User: How can a binder cover a site that mixes a cluster of histidines with charged loops and exposed aromatic rings? The target is the putative bacterial metal-dependent hydrolase M3202_12780, and the binder is a 72-residue minibinder.

Target: MDERYPIGLFESSEEPSSTAVKGWINEIERTPQALRTAVTGLDEEQLNTPYRAGGWTIRQVVHHLADSHLNAYMRFKLALTEDSPTIKPYNEQKWAELTDSQLPIDVSLQLIDALHERWVSLLRSLTPTDLEKAFFHPESGQVTLGWNIGNYAWHGKHHIAHITSLRVRKGW

Starting binder: SQEERRKLIRDQIIEKSEAIFDELDEEYPDAEDGEYVPDPIITVVNADGNEISYDALFQKQDGEWKLMGYMN

In silico complex, binder last:
């Protein structure tokens, strides 16, 4: 396998340390406020600006975070209540093109606030045995909950970084 | 088989990533090792003929962009 294409995040042979998982949960807990800070003061024209050429607008990124993290939350609950359940992947691009992605971002900021409150409460309840539970993604295979916490801590942080980097580049 | 499904997805993502590496070098010429770009959203066609899009994660390591993973 080419070095440029390492095995995906889901295929690490080692379970994450409890310290790593606790740090990732803290990052997920901070995501709603970090997102609100990142979008503070943006007007409609700014919100409708792509974060890069050919990319999503800031508005689409905010709504995507709500969509993505809602799906993630449900997948955690499925994995905790069923034996390696199969989850349904979704077309992120087409979801971002639906009409609810044109709504004011506050709708999704409120959704993310409430969602992350329930999500973090759930994540902090997980035992080491729970962290080894998994769901089955039809396209990528088994995904353990411990690593999936890391995936979503990173996902939120990186999308927020795109917003803040755009603001720096534009002087907003 | 599940292996065949994963390979079909992986092969398309790898093919599209080759062009993305060039775009990242052009867009982020001063990126340092350790920098990440969750970009672009990669759309592929699964074994059932359905389009699936992924967040693809790239990181600069040892002077080169690498595909670190993709998630849906």
């Amino acid at each position: 396998m080419d070095e440029r294409y390492p095995i995906g995040l889901f295929e690490s042979s080692e379970e994450p340390s409890s310290t790593a998982v606790k740090g990732w949960i803290n990052e997920i807990e901070r995501t709603p406020q970090a997102l609100r800070t990142a979008v503070t003061g943006l007007d409609e024209e700014q919100l409708n600006t792509p974060y890069r050429a050919g990319g999503w607008t800031i508005r689409q990124v905010v709504h995507h975070l709500a969509d993505s993290h809602l799906n993630a939350y449900m997948r955690f609950k499925l994995a905790l209540t069923e034996d390696s359940p199969t989850i349904k992947p979704y077309n992120e691009q087409k979801w971002a093109e639906l009409t609810d992605s044109q709504l004011p971002i506050d709708v999704s900021l409120q959704l993310i606030d409430a969602l992350h409150e329930r999500w973090v409460s759930l994540l902090r309840s997980l035992t080491p045995t729970d962290l080894e539970k998994a769901f089955f993604h039809p396209e990528s295979g088994q995904v353990t909950l411990g690593w999936n916490i890391g995936n979503y801590a990173w996902h939120g942080k990186h999308h927020i970084a795109h917003i803040t980097s755009l603001r720096v580049r534009k002087g907003w | 088989s599940q292996e065949e499904r994963r390979k079909l997805i992986r092969d398309q993502i790898i093919e599209k990533s080759e062009a993305i590496f060039d775009e990242l070098d052009e867009e982020y010429p001063d990126a340092e090792d350790g920098e990440y770009v969750p970009d672009p959203i990669i759309t592929v066609v699964n074994a059932d003929g359905n389009e699936i899009s992924y967040d693809a994660l790239f990181q600069k390591q040892d002077g080169e962009w690498k595909l670190m993973g993709y998630m849906n």

Model: It has to supply partners for the polar groups it takes away from water while fitting against the nonpolar surfaces. All structures and binding effects here are computed, and only experiments could confirm them. Each mutant is compared with the baseline, the best design so far.

User: What do R5D and R6K do in the binder's helix?

Model: The pair is predicted to be deleterious. Binder Arg5 forms a salt bridge with target Glu139, and binder Arg6 rests on target Ser140. An aspartate could repel that glutamate, but the mutant cannot be placed reliably, so this explanation is tentative.

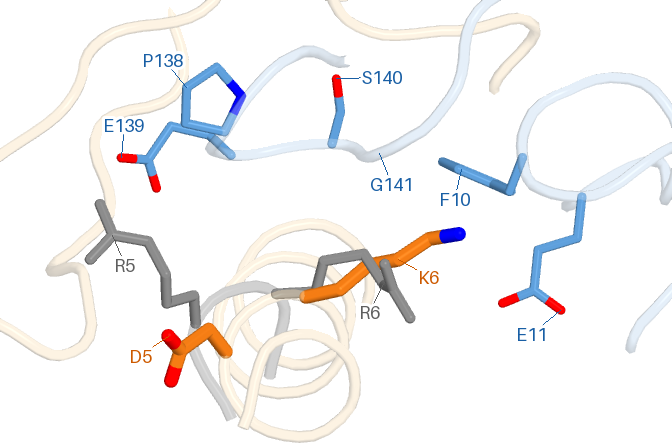
R5D and R6K near target Pro138, Glu139 and Ser140, with old side chains gray, new ones orange and target residues blue. The close-ups each come from a single predicted structure, whose polar contacts are dashed; the description keeps to bonds found in a majority of the models.

User: What about Y28F with Y36F?

Model: This mutant is expected to enhance affinity and becomes the baseline. In a binder loop, Tyr28 has no lasting partner, whereas Phe28 lies against target Arg52 and Arg169. Binder position 36 trades packing on target His158 for a graze of Ser165. Aromatic rings sit well against arginine, which may explain the gain, though neither swap is tested alone.

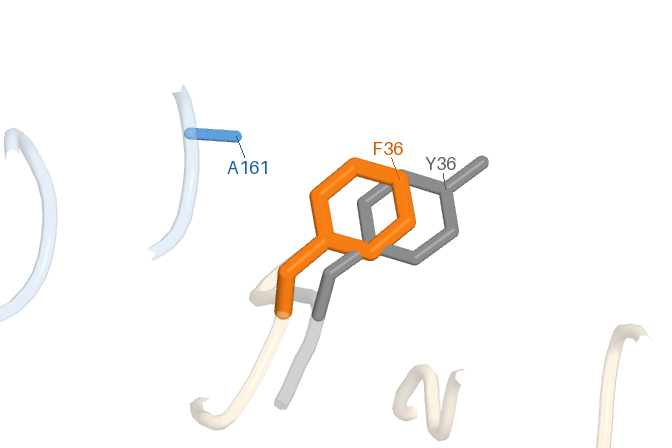
Y36F near target Ala161, with the old binder laid onto the new pose.

User: And E51L, in the second strand?

Model: It is predicted to diminish binding. Binder Glu51 lightly touches target Asn91 and Lys94, while leucine holds no steady contact. Losing a negative charge near the lysine is a plausible cause.

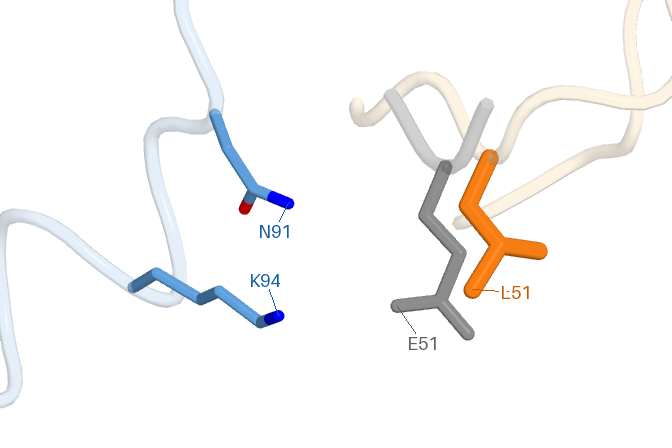
E51L beside target Asn91 and Lys94.

User: How do E27D and I41G fare?

Model: They rank better, and both are carried forward. Binder Asp27 still leans on target Arg52 but lacks glutamate's salt bridge to it and hydrogen bond to the Ala53 backbone. Binder Ile41 packs against target Trp56 and Gln93, which glycine only skims. Meanwhile, binder Val37 and Pro38 gain contacts with target His162 and His159, and binder Asp39 pairs with target Arg52. Less bulk may let the first strand settle closer.

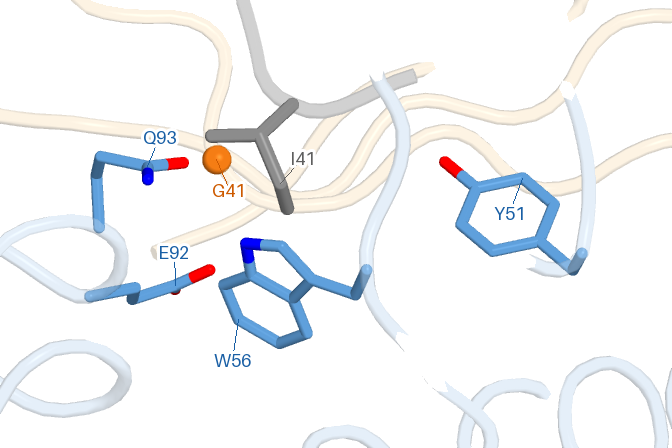
I41G among target Tyr51, Trp56, Glu92 and Gln93.

User: What happens with F21Q and M68Y?

Model: The combination is predicted to be neutral, so the baseline stays. Glutamine gives up binder Phe21's packing on target Arg4 and Tyr5, and binder Tyr68, like methionine, only brushes the loop around target Pro6. New contacts elsewhere, including binder Phe28 against target His162, might offset the loss.

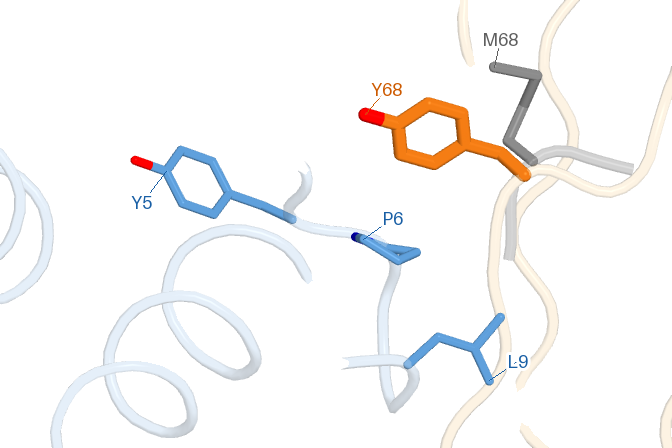
M68Y near target Tyr5, Pro6 and Leu9.

User: What about D27E with G69V?

Model: This mutant is expected to reduce affinity greatly. Binder Glu27 regains the hydrogen bond to target Ala53, and binder Val69 reaches target Trp154 where glycine has no steady partner. However, binder Val37 and Asp55 stop packing against target His162 and His155. The added bulk may disturb the fit over the histidines.

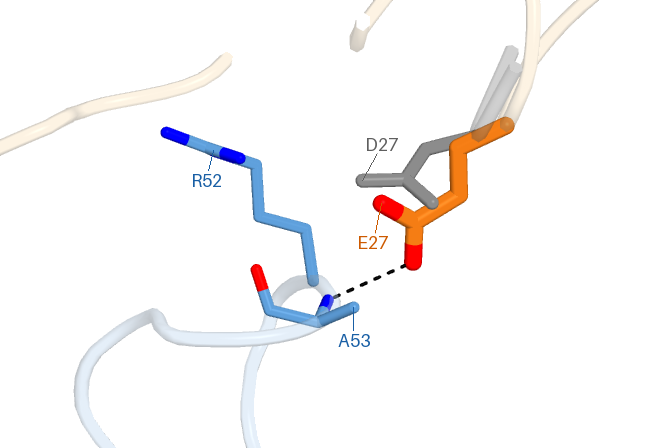
D27E beside target Arg52 and Ala53.

User: What does E51Y do?

Model: It ranks far worse. Tyrosine grazes target Asn91 but loses glutamate's light contact with Lys94, and binder Ser53 loses its hydrogen bond to the backbone of target Glu92. Together with the leucine result, this suggests that the acid matters more than its faint contacts imply.

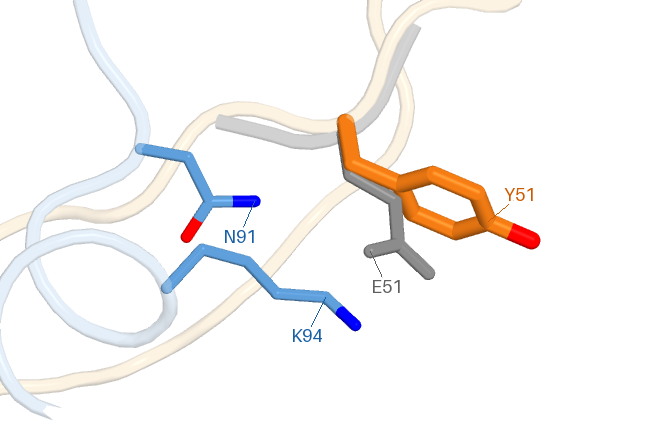
E51Y beside target Asn91 and Lys94.

User: And F28Y together with I52V?

Model: The pair is predicted to be very harmful. Binder Tyr28 keeps target Arg169 but leaves Arg52 and hydrogen-bonds to the backbone of target Tyr51. The shorter binder Val52 keeps target Glu139 but loses Pro89, and binder Asn72 lets go of target Pro89 and Tyr90. Either swap could be responsible, and the new hydrogen bond apparently does not compensate.

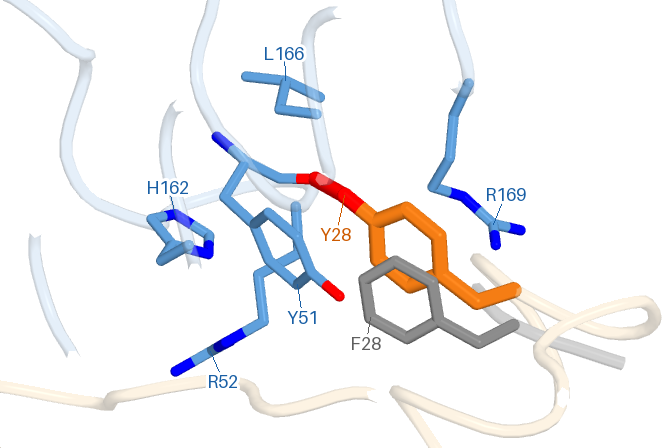
F28Y among target Tyr51, Arg52, His162 and Arg169.

User: How about M71F and N72Q, at the binder's C-terminus?

Model: They are predicted to be harmless but bring no gain, so neither is kept. Phenylalanine covers the same target residues as methionine: Asn151, Tyr152, Trp154 and His155. Glutamine retains asparagine's hydrogen bonds to target Arg75 and Tyr90, adding one to Arg75 while losing those to His137. Similar chemistry seems to do a similar job.

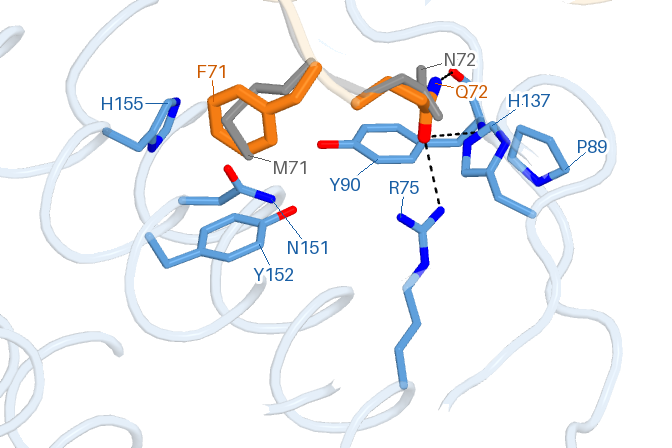
M71F and N72Q among target Arg75, Tyr90, His137, Tyr152 and His155.

User: What comes of I14V and L57Q?

Model: Binding is predicted to diminish. Binder Ile14 packs against target Tyr5 and hydrogen-bonds to it through the backbone, and valine does neither. Binder Gln57 keeps leucine's contacts with target Trp154 and His158 and adds a hydrogen bond to the latter, but binder Val37 leaves target His162. The lost packing may outweigh the polar gain.

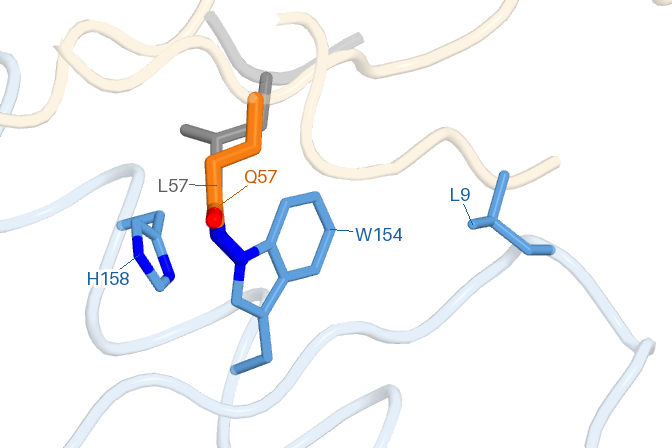
L57Q near target Leu9, Trp154 and His158.

User: And I14F alone?

Model: It ranks about the same, leaving the baseline unchanged. Phenylalanine preserves both the packing and the backbone hydrogen bond with target Tyr5, so this position appears to have room for a larger nonpolar side chain.

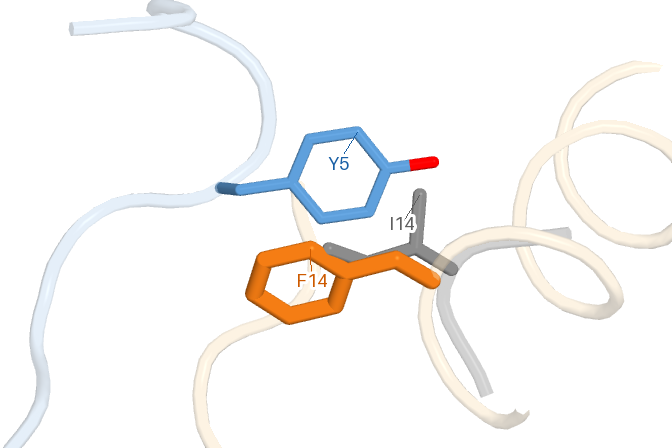
I14F beside target Tyr5.

User: What about E23Q with D55S?

Model: This mutant is predicted to be strongly deleterious, and its placement on the target is uncertain. In the baseline, binder Glu23 forms a salt bridge with target Arg52, while binder Asp55 hydrogen-bonds to target His64, His155 and His159. Short, uncharged serine probably cannot replace a carboxylate in that cluster, although the paired swaps prevent a firm attribution.

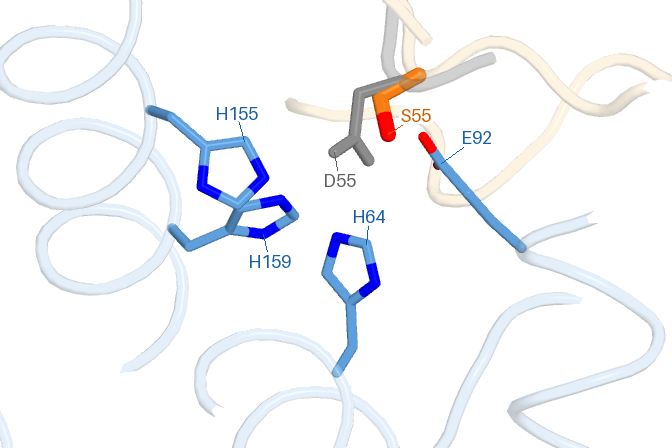
D55S among target His64, Glu92, His155 and His159, with the mutant laid onto the earlier design's pose.

User: What does E23Y do?

Model: It is predicted to boost binding and joins the baseline. Tyrosine replaces the salt bridge to target Arg52 with packing against that arginine. Binder Phe28 shifts from target Arg52 to His162, and binder Pro38 and Asp39 gain packing on target His158 and Arg52, respectively. With Asp39 already supplying a countercharge, a ring may serve the arginine better than another acid. That also points toward D55S as the main cause of the previous result.

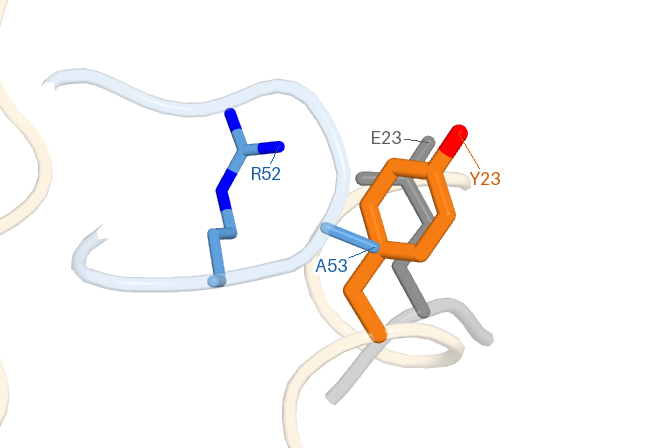
E23Y beside target Arg52 and Ala53.

User: How do R6I and P38F fare?

Model: They are expected to reduce affinity sharply. Binder Ile6 still touches target Ser140 but lacks arginine's hydrogen bond to its backbone. Binder Phe38 reaches beyond proline's contacts to target Trp154 and His155, yet binder Phe28 and Val37 both lose target His162. The large ring may displace its neighbors, and removing proline may loosen the strand.

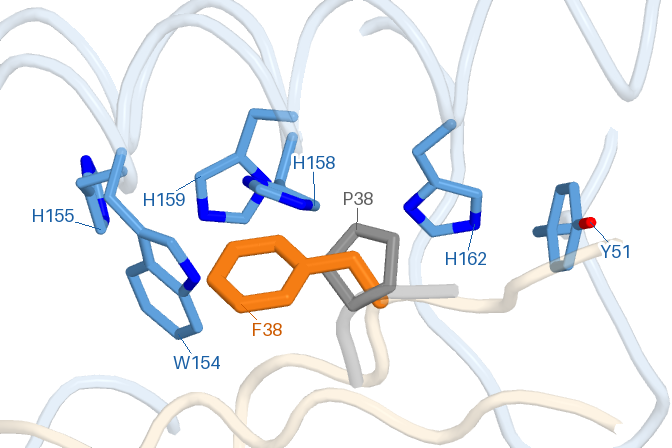
P38F among target Trp154, His155, His158, His159 and His162.

User: And Y54F?

Model: This swap is predicted to be neutral and is not carried forward. Binder Tyr54 only skims target Glu92, His137 and Glu139, while phenylalanine rests against Glu139. The hydroxyl seems to contribute little.

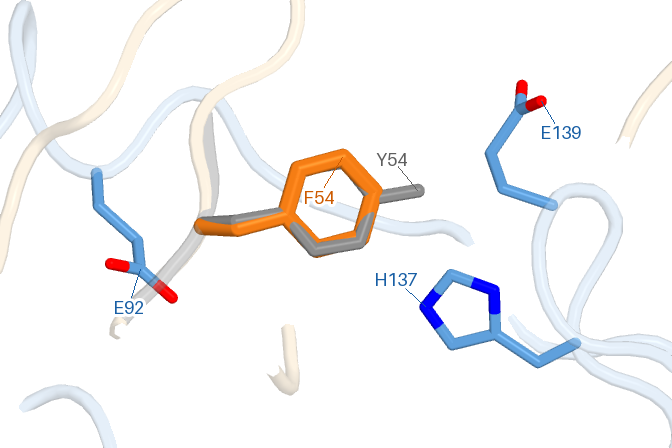
Y54F near target Glu92, His137 and Glu139.

User: What happens with F36Y and G41T?

Model: The mutant ranks much worse. Either ring at binder position 36 lies against target His158. Binder Thr41 replaces glycine's glancing contacts with a hydrogen bond to target Arg52, but binder Asp39 stops packing on that arginine. Binder Val37 also loses target His162, and binder Asp55 its backbone hydrogen bond to target Glu92. This fits a need for minimal bulk at position 41, without ruling out an effect of the hydroxyl at 36.

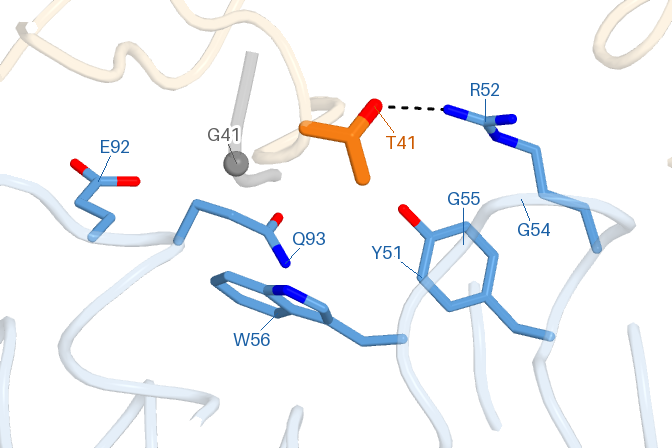
G41T among target Arg52, Trp56, Glu92 and Gln93.

User: What about E35P with W65S?

Model: These swaps are predicted to be very harmful, and no reliable bound arrangement emerges. Binder Glu35 forms a salt bridge with target Arg169, which proline cannot make. Binder Trp65 hydrogen-bonds to target Arg4 through its backbone, so its ring may matter more for the binder's own fold. Both explanations are conjecture.

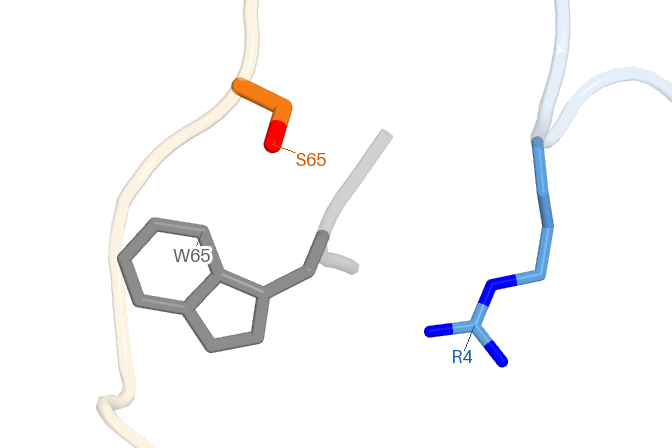
W65S near target Arg4, with the mutant laid onto the earlier design's pose.

User: And Y23A with V37T?

Model: Binding is predicted to diminish greatly, again without a trustworthy placement. Alanine removes the binder ring that lies on target Arg52, and threonine puts a hydroxyl where binder Val37 meets target His162. Weaker nonpolar packing at either spot could account for it.

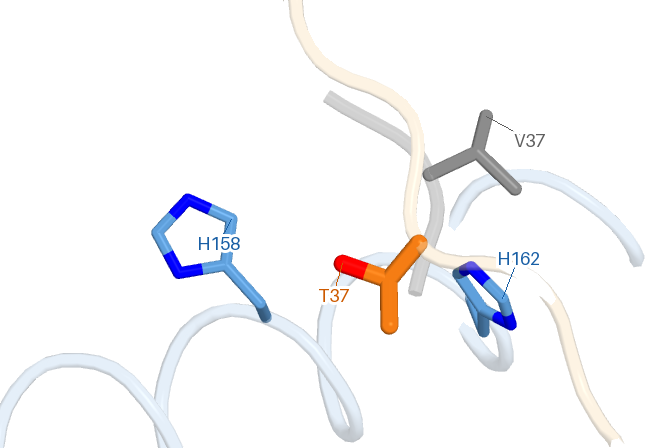
V37T near target His158 and His162.

User: Which design comes out best overall?

Model: The one carrying E23Y, E27D, Y28F, Y36F and I41G. It ranks far better than the start, and its interface is predicted with confidence.

Final binder: SQEERRKLIRDQIIEKSEAIFDYLDEDFPDAEDGEFVPDPGITVVNADGNEISYDALFQKQDGEWKLMGYMN

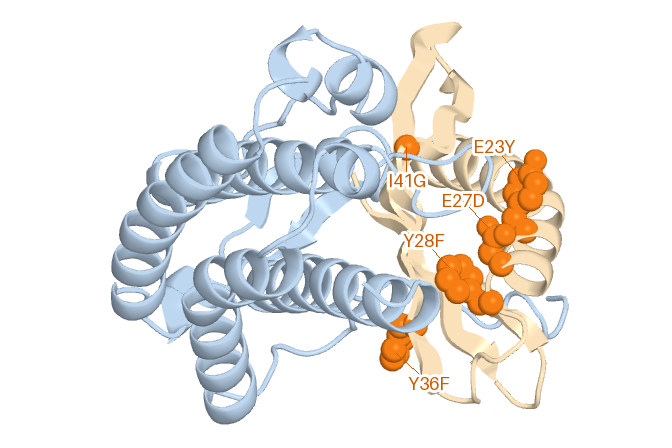
The whole final complex, with the target pale blue, the binder pale orange and side chains that differ from the start as orange spheres.

User: So what does this target want from a binder?

Model: At the center, the predictions favor a carboxylate, binder Asp55, facing target His64, His155 and His159. Beside it they favor compact nonpolar residues, binder Val37 and Pro38, along the target helix bearing His158 and His162. The target's arginines appear to suit both rings and acids: binder Tyr23 and Asp39 for Arg52, and binder Phe28 and Glu35 for Arg169. Binder Glu51 is preferred near target Lys94.

Farther out, the modelled interface accepts isoleucine or phenylalanine at binder position 14 against target Tyr5, methionine or phenylalanine at 71, and either amide at 72. It also retains binder Arg5 opposite target Glu139.

The predictions argue against removing the charges at binder positions 5, 35, 51 and 55, adding bulk at 27, 38, 41 or 69, and adding hydroxyls at 28, 36 or 37. Single swaps support the preferences for Tyr23 and Glu51, while the other warnings rest on paired swaps and are less certain. Several poorly ranked mutants gain a local contact while pulling binder Val37 off target His162, so the predictions favor changes that leave that packing intact.